# Refining a nanobody against excinuclease ABC subunit C

The target is excinuclease ABC subunit C from Cytophagales, possibly a single domain of it.

Target sequence: MHTVYIIYSPSTDRYFIGQTKNLRISLWQHNAKTNPATAAGKPWEVKFTQQFDTRNEALSLEMKLKNRNREQIEEIISEAQTA

Starting nanobody, numbered sequentially rather than by an antibody scheme: QVQLVESGGGLVQAGGSLRLSCAASGLTFFLYAMAWFRRAPGKEREFVAAIGASGESTYYADSVKGRFTISRDHAKNTVSLQMNSLRPEDTAVYYCAARRGGGSEYSFLRSSYLYWGQGTRVTVSA

A model of the two together, with the target as the first chain:
């Protein structure tokens, strides 16, 4: 099972988009400053998840999300929460 | 507002072909796996085919394998069902449905789909 996720940093007001086989471990790593891209933004909150059977499906969604601007990301988060 | 609008239904002779189309609007299309279900007279809706959000995974009911092909077009926000070698038992109202992408075990479940079209009628005469 492969999870695409969006996490949010209240302290930096930034989003980060990733893909993982274990979201709990990945979130811990972001909050433990082991990822240079997210180290300054702890603590991180999960705002979106979507799971896939295959890595290729997860990577496809991850890339599409990374090509979105902030307003589009916020719309996607809102759409997912109402569903 | 999310809308799924089916088209392409009609009357066709057994052995013939039809192509159904479903236009999706009011949603972020690439988040959604898409499916076709059908309802024959006097029966419950049954699963026909599904395609994953990325388009890489497809699933078919045993009764249509080898005859029907599901596809999607991300540029047009459409999902299509090519139906070949049609039989009278394929006569039904065909419905397009959408759900957030996921594992194959949910593709067959009518209750896992959030959005539904109004349906398009297909009649296959002997």
């Amino acid at each position: 099972m492969h999870t695409v996720y969006i996490i949010y940093s209240p302290s930096t007001d930034r989003y980060f988009i990733g893909q993982t086989k274990n979201l709990r471990i990945s979130l811990w790593q972001h909050n433990a400053k082991t990822n240079p891209a997210t180290a300054a933004g702890k603590p991180w909150e999960v705002k979106f998840t979507q799971q896939f059977d295959t890595r290729n499906e997860a990577l496809s969604l991850e890339m599409k999300l990374k090509n979105r601007n902030r307003e589009q990301i916020e719309e996607i988060i809102s759409e997912a929460q109402t569903a | 507002q999310v809308q799924l609008v089916e088209s392409g239904g009609g009357l066709v002779q057994a052995g013939g072909s039809l192509r159904l189309s479903c236009a999706a609007s009011g949603l972020t299309f690439f988040l959604y796996a898409m499916a076709w279900f059908r309802r024959a007279p006097g029966k419950e809706r049954e699963f026909v085919a599904a395609i994953g959000a990325s388009g890489e995974s497809t699933y078919y009911a045993d009764s249509v394998k080898g005859r029907f092909t599901i596809s999607r077009d991300h540029a047009k926000n459409t999902v299509s069902l090519q139906m070949n070698s049609l039989r009278p038992e394929d006569t039904a109202v065909y419905y397009c449905a959408a759900r957030r992408g996921g594992g194959s075990e949910y593709s067959f479940l009518r209750s896992s789909y959030l959005y539904w079209g109004q349906g398009t009628r297909v009649t296959v005469s002997a």

All structures and binding effects here are computed, and confirming them would take experiments.

## 1. Y115F

Y115F removes the hydroxyl from the binder's Tyr115, a CDR3 residue with no lasting target contact. Compared with the starting design, it produces equivalent predicted binding. Phe115 also stays off the target, so the hydroxyl probably matters little. The starting design remains the incumbent, the best design so far and the parent of the next variant.

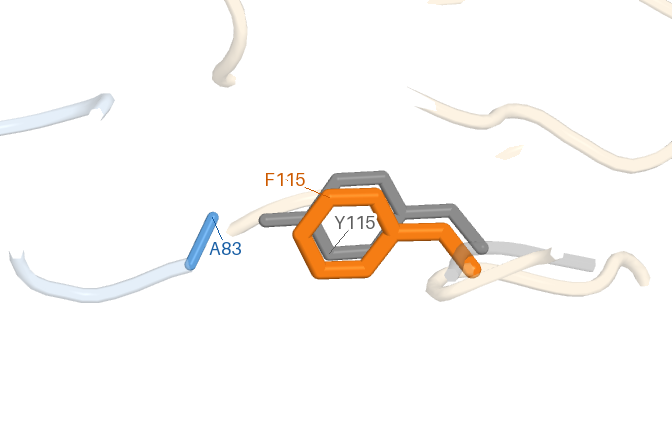
Y115F near target Ala83, with the old side chain gray, the new one orange and the target blue. Only one of the repeated predictions is pictured each time, with dashes for its possible hydrogen bonds; the description keeps to bonds found in a majority of the models.

## 2. L31Q

The binder's Leu31, in CDR1, nestles against target Phe48, Leu61 and Ile76, while its backbone hydrogen-bonds to Gln50. L31Q seems to diminish predicted affinity severely, and the incumbent stays.

The variant cannot be placed reliably on the target. Glutamine is close to leucine in size, so the likely problem is polarity: an amide pressed into a hydrophobic patch gives up water without gaining good partners.

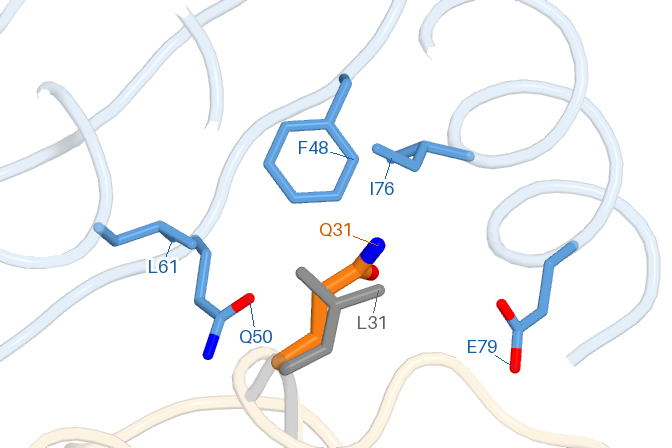
L31Q with target Phe48, Gln50, Leu61, Ile76 and Glu79.

## 3. G52S/A53P

In the binder's CDR2, Gly52 makes no consistent contact and Ala53 grazes target Phe52. For the G52S/A53P variant, predicted affinity relative to the incumbent rises, and both substitutions are carried forward.

Ser52 hydrogen-bonds to target Glu57, and Pro53 brushes Gln50, Phe52 and Glu57. Binder Ser54 now bonds to Glu57 through backbone and side chain, while binder Ser57 lets go and binder Glu56 comes near that like charge. Better hydrogen bonding to the carboxylate may help, as may a loop stiffened by proline, but their contributions cannot be separated.

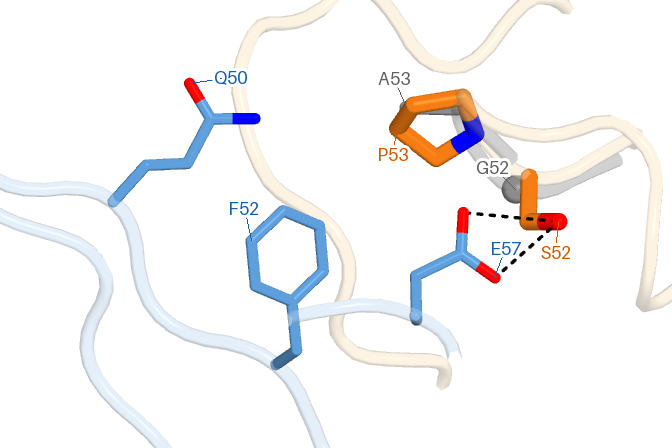
G52S/A53P with target Gln50, Phe52 and Glu57.

## 4. S57N

S57N places an amide at the binder's Ser57, a CDR2 residue now disengaged from the target. One would expect this variant to bind about as tightly as the incumbent, which is retained. Asn57 does hydrogen-bond to target Glu57, but the new bond may only replace one made with water.

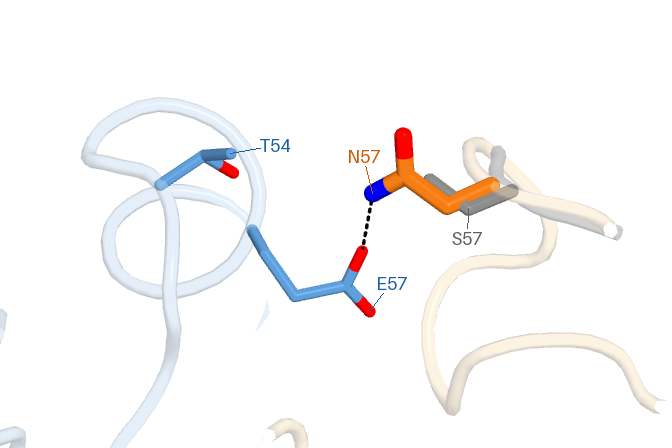
S57N with target Thr54 and Glu57.

## 5. Y32K/P53R

The binder's Tyr32, in CDR1, leans on target Glu79 and hydrogen-bonds to it, while Pro53 skims Gln50, Phe52 and Glu57. Introduced into the incumbent, Y32K/P53R produces a large loss in predicted binding and is discarded.

No dependable bound arrangement emerges. Positive charges near glutamates can attract, but here two flexible chains replace rings that probably help shape the interface. Either substitution could be responsible.

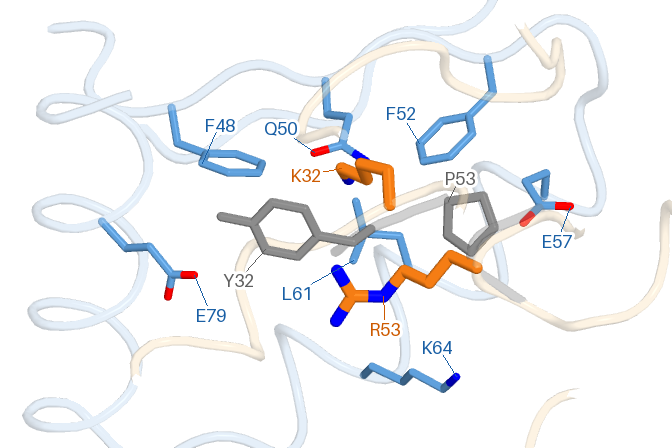
Y32K/P53R laid onto the earlier design's pose, with target residues including Gln50, Phe52, Glu57 and Glu79.

## 6. R100N

The binder's Arg100, in CDR3, lies against target Gln50 and Ala80 and hydrogen-bonds to the Ala80 backbone. For R100N, the predicted call is worse, so arginine stays.

Asn100 only grazes Gln50, and binder Ser54 loses its backbone bond to target Glu57. Asparagine is presumably too short to span the gap that arginine bridges.

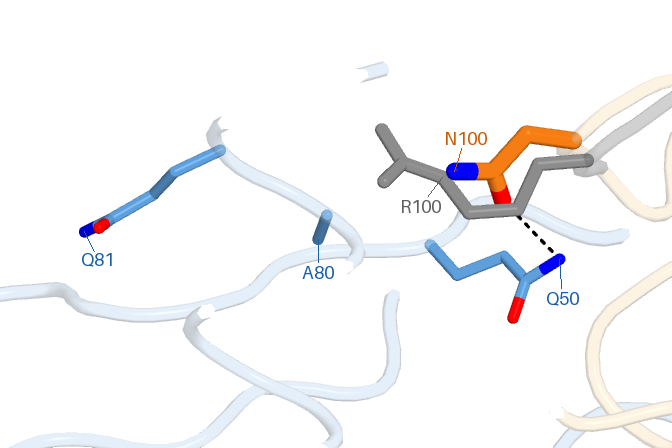
R100N with target Gln50, Ala80 and Gln81.

## 7. S54G/E56D

In CDR2, binder Ser54 hydrogen-bonds to target Glu57, and binder Glu56 sits near that same acid. Compared with the incumbent, S54G/E56D produces looser predicted binding and is dropped.

Gly54 merely brushes target Ser60, and Asp56 brushes Asn56 and Glu57. Binder Ser57 regains its bond to Glu57. Losing the Ser54 bonds and loosening the loop is a plausible cause, although the shorter acid may contribute.

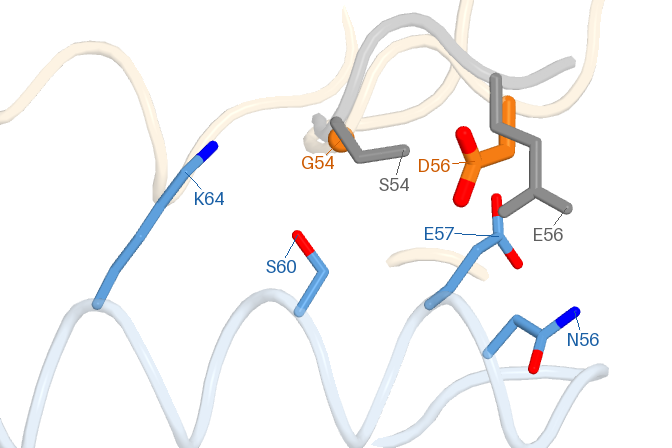
S54G/E56D with target Asn56, Glu57, Ser60 and Lys64.

## 8. G103Y

The binder's Gly103, in CDR3, makes only glancing contact with target Gln51 and Asp53. G103Y seems to enhance predicted affinity and joins the incumbent.

Tyr103 spreads across target Met1, Gln51, Phe52 and Asp53, and binder Glu56 gains a hydrogen bond to target Asn56. The ring probably helps by covering surface that glycine leaves open.

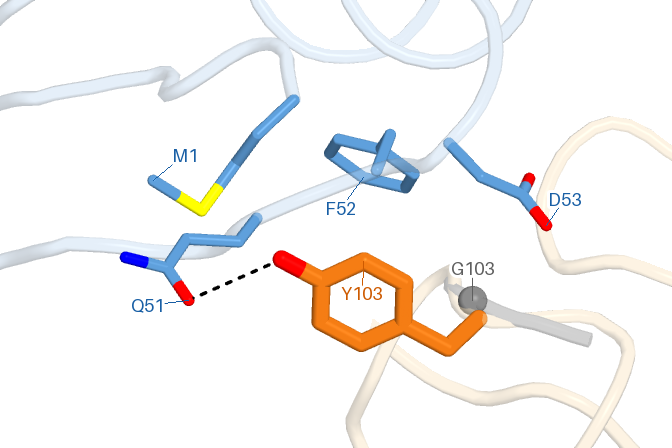
G103Y with target Met1, Gln51, Phe52 and Asp53.

## 9. E56A/Y103L/S107Y

This variant replaces the binder's new Tyr103, along with Glu56, which bonds to target Asn56, and Ser107, a CDR3 residue off the interface. For E56A/Y103L/S107Y, predicted affinity falls, and the incumbent stands.

Ala56 just reaches target Glu57, Leu103 just reaches Asp53, and Tyr107 finds no partner. Binder Gly102 and Ser104 lose hydrogen bonds to target Gln51 and Asp53, respectively. Leucine may support this stretch of CDR3 less well than tyrosine, but simultaneous substitutions leave the cause uncertain.

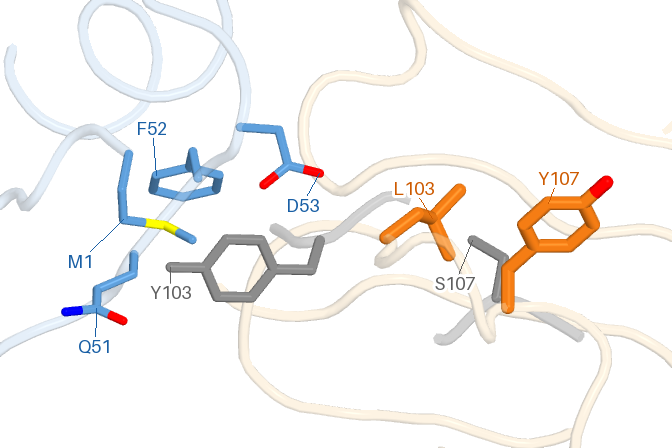
Y103L/S107Y with target Met1, Gln51, Phe52 and Asp53.

## 10. G101Y/G102Y

In CDR3, binder Gly101 skims target Gln50 and Gln51, and Gly102 bonds backbone to backbone with Gln51 and Asp53. One would expect the G101Y/G102Y variant to bind more weakly than the incumbent, so both glycines stay.

Tyr101 rests on target Phe52, but Tyr102 makes only light contact and the backbone bonds disappear. Binder Tyr103 also leaves target Gln51, and Leu114 leaves Ala83. The added bulk probably keeps the loop from lying close to the target's strand.

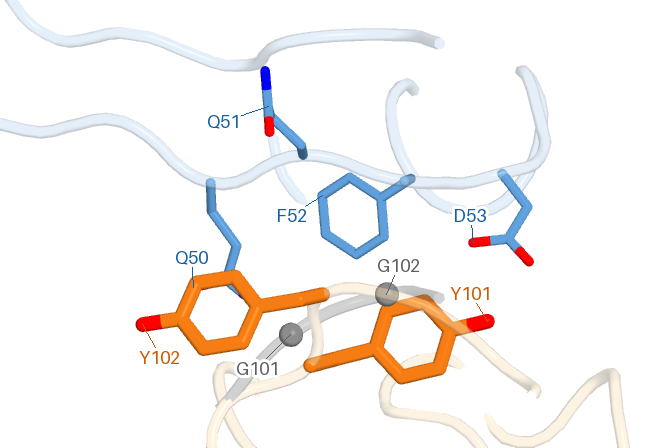
G101Y/G102Y with target Gln50, Gln51, Phe52 and Asp53.

## 11. T28F

The binder's Thr28, in CDR1, touches target Ile76 and hydrogen-bonds to Glu79 through both backbone and hydroxyl. Introduced into the incumbent, T28F produces a loss in predicted binding and is not kept.

Phe28 contacts target Glu75 and Ile76 and retains the backbone bond, but its ring cannot replace the hydroxyl's bond. Binder Glu56 also releases target Asn56. A well-placed donor appears more useful here than extra hydrophobic surface.

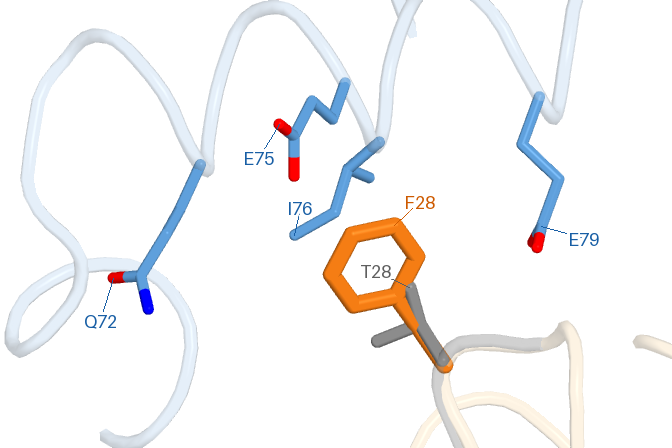
T28F with target Gln72, Glu75, Ile76 and Glu79.

## 12. G102L

G102L alters only the binder's Gly102, whose main chain pairs with target Gln51 and Asp53. The computed call is worse, leaving the incumbent in place.

Leu102 grazes those residues without bonding to them. Its neighbors suffer too: Arg100 loses a bond to the target's Thr49 backbone, and Tyr103 slips off Gln51. This suggests that the pairing needs glycine's small size or its unusual range of backbone angles.

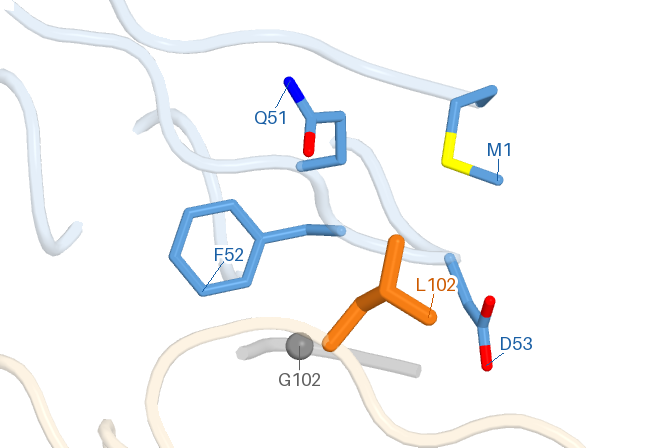
G102L with target Met1, Gln51, Phe52 and Asp53.

## 13. S57N/Y103R/L109I

Binder Ser57 lightly touches target Glu57, Tyr103 covers Met1 and Gln51 through Asp53, and Leu109 in CDR3 has no regular contact. Compared with the incumbent, S57N/Y103R/L109I produces tighter predicted binding, and all three substitutions are carried forward.

Arg103 keeps contact with target Met1, Gln51 and Phe52 and forms a salt bridge with Asp53. Asn57 bonds to target Glu57, Ile109 stays clear, and binder Tyr32 settles against Glu79, while Glu56 loses its bond to Asn56. Arginine's blend of reach and charge is a likely explanation, since S57N alone changes little in variant 4, but its effect is not isolated.

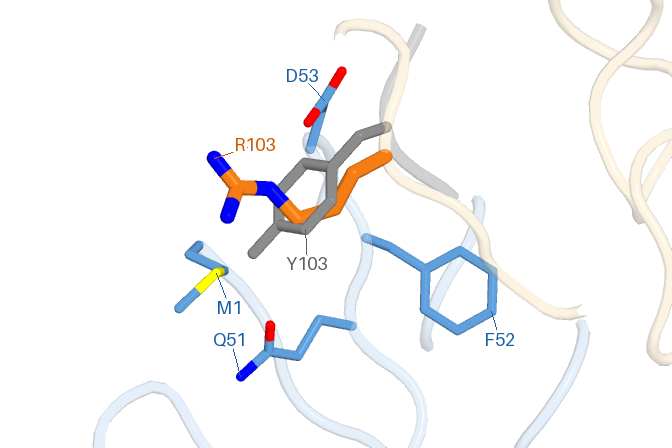
Y103R with target Met1, Gln51, Phe52 and Asp53.

## 14. L27K/R103L

The binder's Leu27, in CDR1, grazes target Glu79, while Arg103 lies across Met1, Gln51 and Phe52 and pairs with Asp53. L27K/R103L seems to diminish predicted affinity sharply and is discarded.

Lys27 forms a salt bridge with target Glu75, but binder Thr28, Leu31 and Tyr32 each lose a contact as CDR1 trades some interactions for others. Leu103 retains only a faint touch on Asp53. Leucine likewise sheds contacts in variant 9, though the disturbance of CDR1 could also be costly.

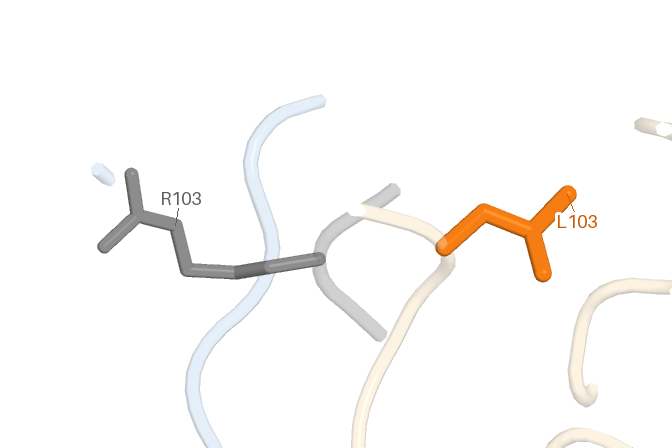
R103L, with the old binder laid onto the new pose and no target residue near enough to draw.

## 15. E56G

The binder's Glu56 holds a negative charge close to target Glu57. For the E56G variant, predicted affinity stays about level, and the incumbent is unchanged.

Gly56 makes only slight contact with Glu57. Perhaps water already screens the repulsion, or glycine's flexibility cancels the benefit of removing it.

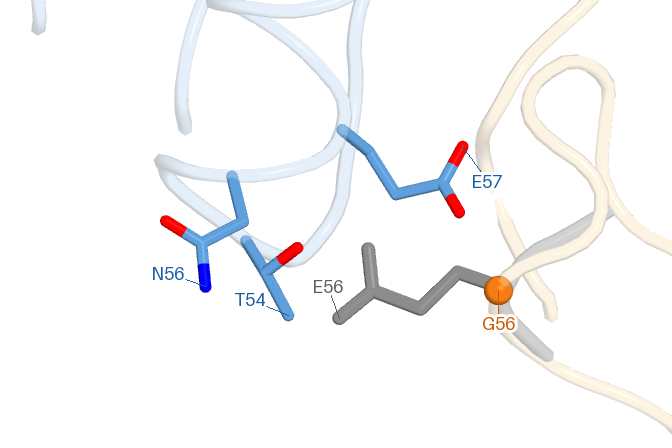
E56G with target Thr54, Asn56 and Glu57.

## 16. S107Y

S107Y now appears alone, at a binder CDR3 serine with no sustained target contact. One would expect this variant to bind more tightly than the incumbent, which it replaces.

Tyr107 also stays off the target, so its own contacts do not explain the gain. Binder Gly102 picks up a backbone bond with target Asp53, hinting at an effect on loop shape. In variant 9, the accompanying substitutions may have masked a benefit.

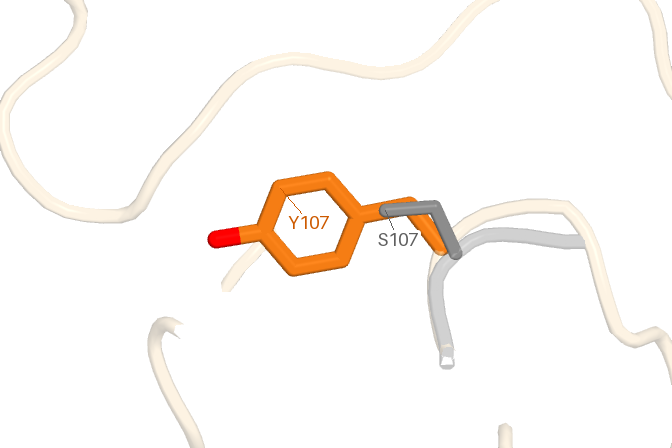
S107Y, with no target residue near enough to draw.

## 17. G102H

The binder's Gly102 pairs with the backbone of target Gln51 and Asp53. Introduced into the incumbent, G102H produces a large loss in predicted binding, so glycine remains.

His102 leans on target Phe52 but forfeits the pairing, while binder Pro53 loses contact with Phe52 and Arg103 with Gln51. As with tyrosine and leucine, a bulky side chain seems incompatible with the close approach of the two backbones.

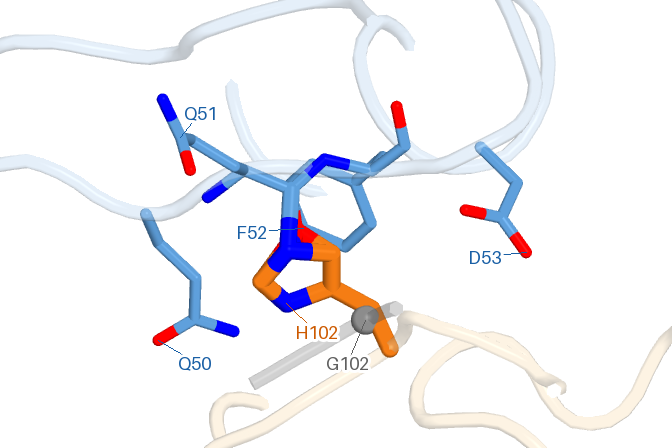
G102H with target Gln50, Gln51, Phe52 and Asp53.

## 18. F30L/E56L

The binder's Phe30, in CDR1, rests against target Leu61, Lys64 and Arg68, and Glu56 still neighbors target Glu57. For F30L/E56L, the predicted call is worse, and neither substitution is kept.

Leu30 holds only Lys64, Leu56 meets target Asn56, and binder Tyr32 loses its packing against Glu79. Since Glu56 appears dispensable in variant 15, losing the broad phenylalanine ring is the likelier cause, though Leu56 may carry its own cost.

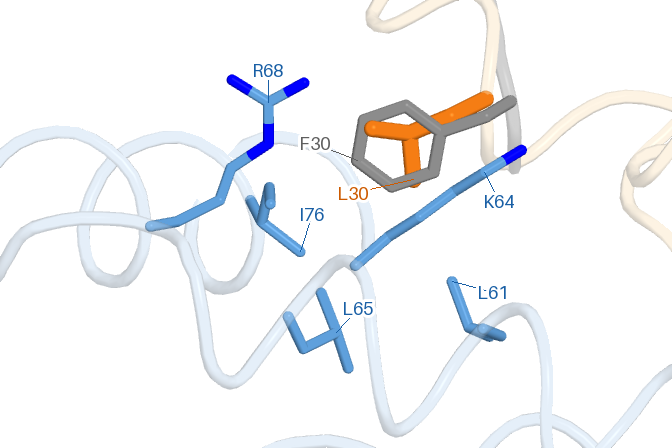
F30L with target Leu61, Lys64, Leu65, Arg68 and Ile76.

## 19. L31Q

L31Q returns in the current incumbent, where binder Leu31 still sits among target Phe48, Leu61 and Ile76. It produces much looser predicted binding and is rejected.

Gln31 keeps the backbone bond to target Gln50 but loses the hydrophobic contacts, and binder Arg100 loses its bond to Gln50. Binder Phe30 gains contact with Leu65. Even with improved CDR2 and CDR3 loops, this patch appears to need a nonpolar partner.

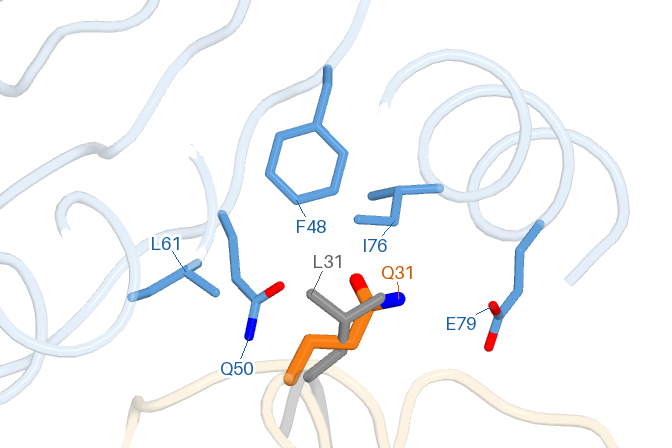
L31Q in the later incumbent, with target Phe48, Gln50, Leu61, Ile76 and Glu79.

## The final design and what the target favors

The best design is variant 16, which carries G52S/A53P/S57N/G103R/S107Y/L109I. Its interface is confidently modelled, and it is predicted to bind far better than the starting nanobody.

Final sequence: QVQLVESGGGLVQAGGSLRLSCAASGLTFFLYAMAWFRRAPGKEREFVAAISPSGENTYYADSVKGRFTISRDHAKNTVSLQMNSLRPEDTAVYYCAARRGGRSEYYFIRSSYLYWGQGTRVTVSA

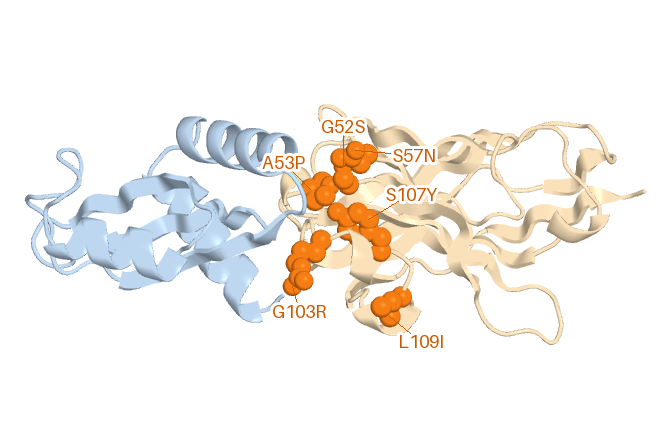
The final complex, with the target pale blue, the binder pale orange and side chains that differ from the start as orange spheres.

In CDR1, the predictions favor hydrophobic side chains against the target's helices: leucine at binder position 31 for the patch of Phe48, Leu61 and Ile76, and probably an aromatic ring at 30. Beside them, binder Thr28 and Tyr32 offer hydroxyls to target Glu79. In CDR2, they favor small hydrogen-bond donors at 52 and 54 around target Glu57, with proline between them, while 56 and 57 appear more tolerant.

In CDR3, they favor arginine's reach at 100, glycine at 102 for backbone pairing, and tyrosine or arginine at 103 to cover the surface beside target Asp53, which binder Ser104 also engages. Tyrosine at 107 seems to help indirectly.

The predictions argue against a polar residue at 31, a short one at 100, bulk at 102, trading the hydroxyl at 28 for a ring, and probably leucine at 103. A new contact is not expected to pay if it displaces the hydrophobic packing or backbone bonds already in place.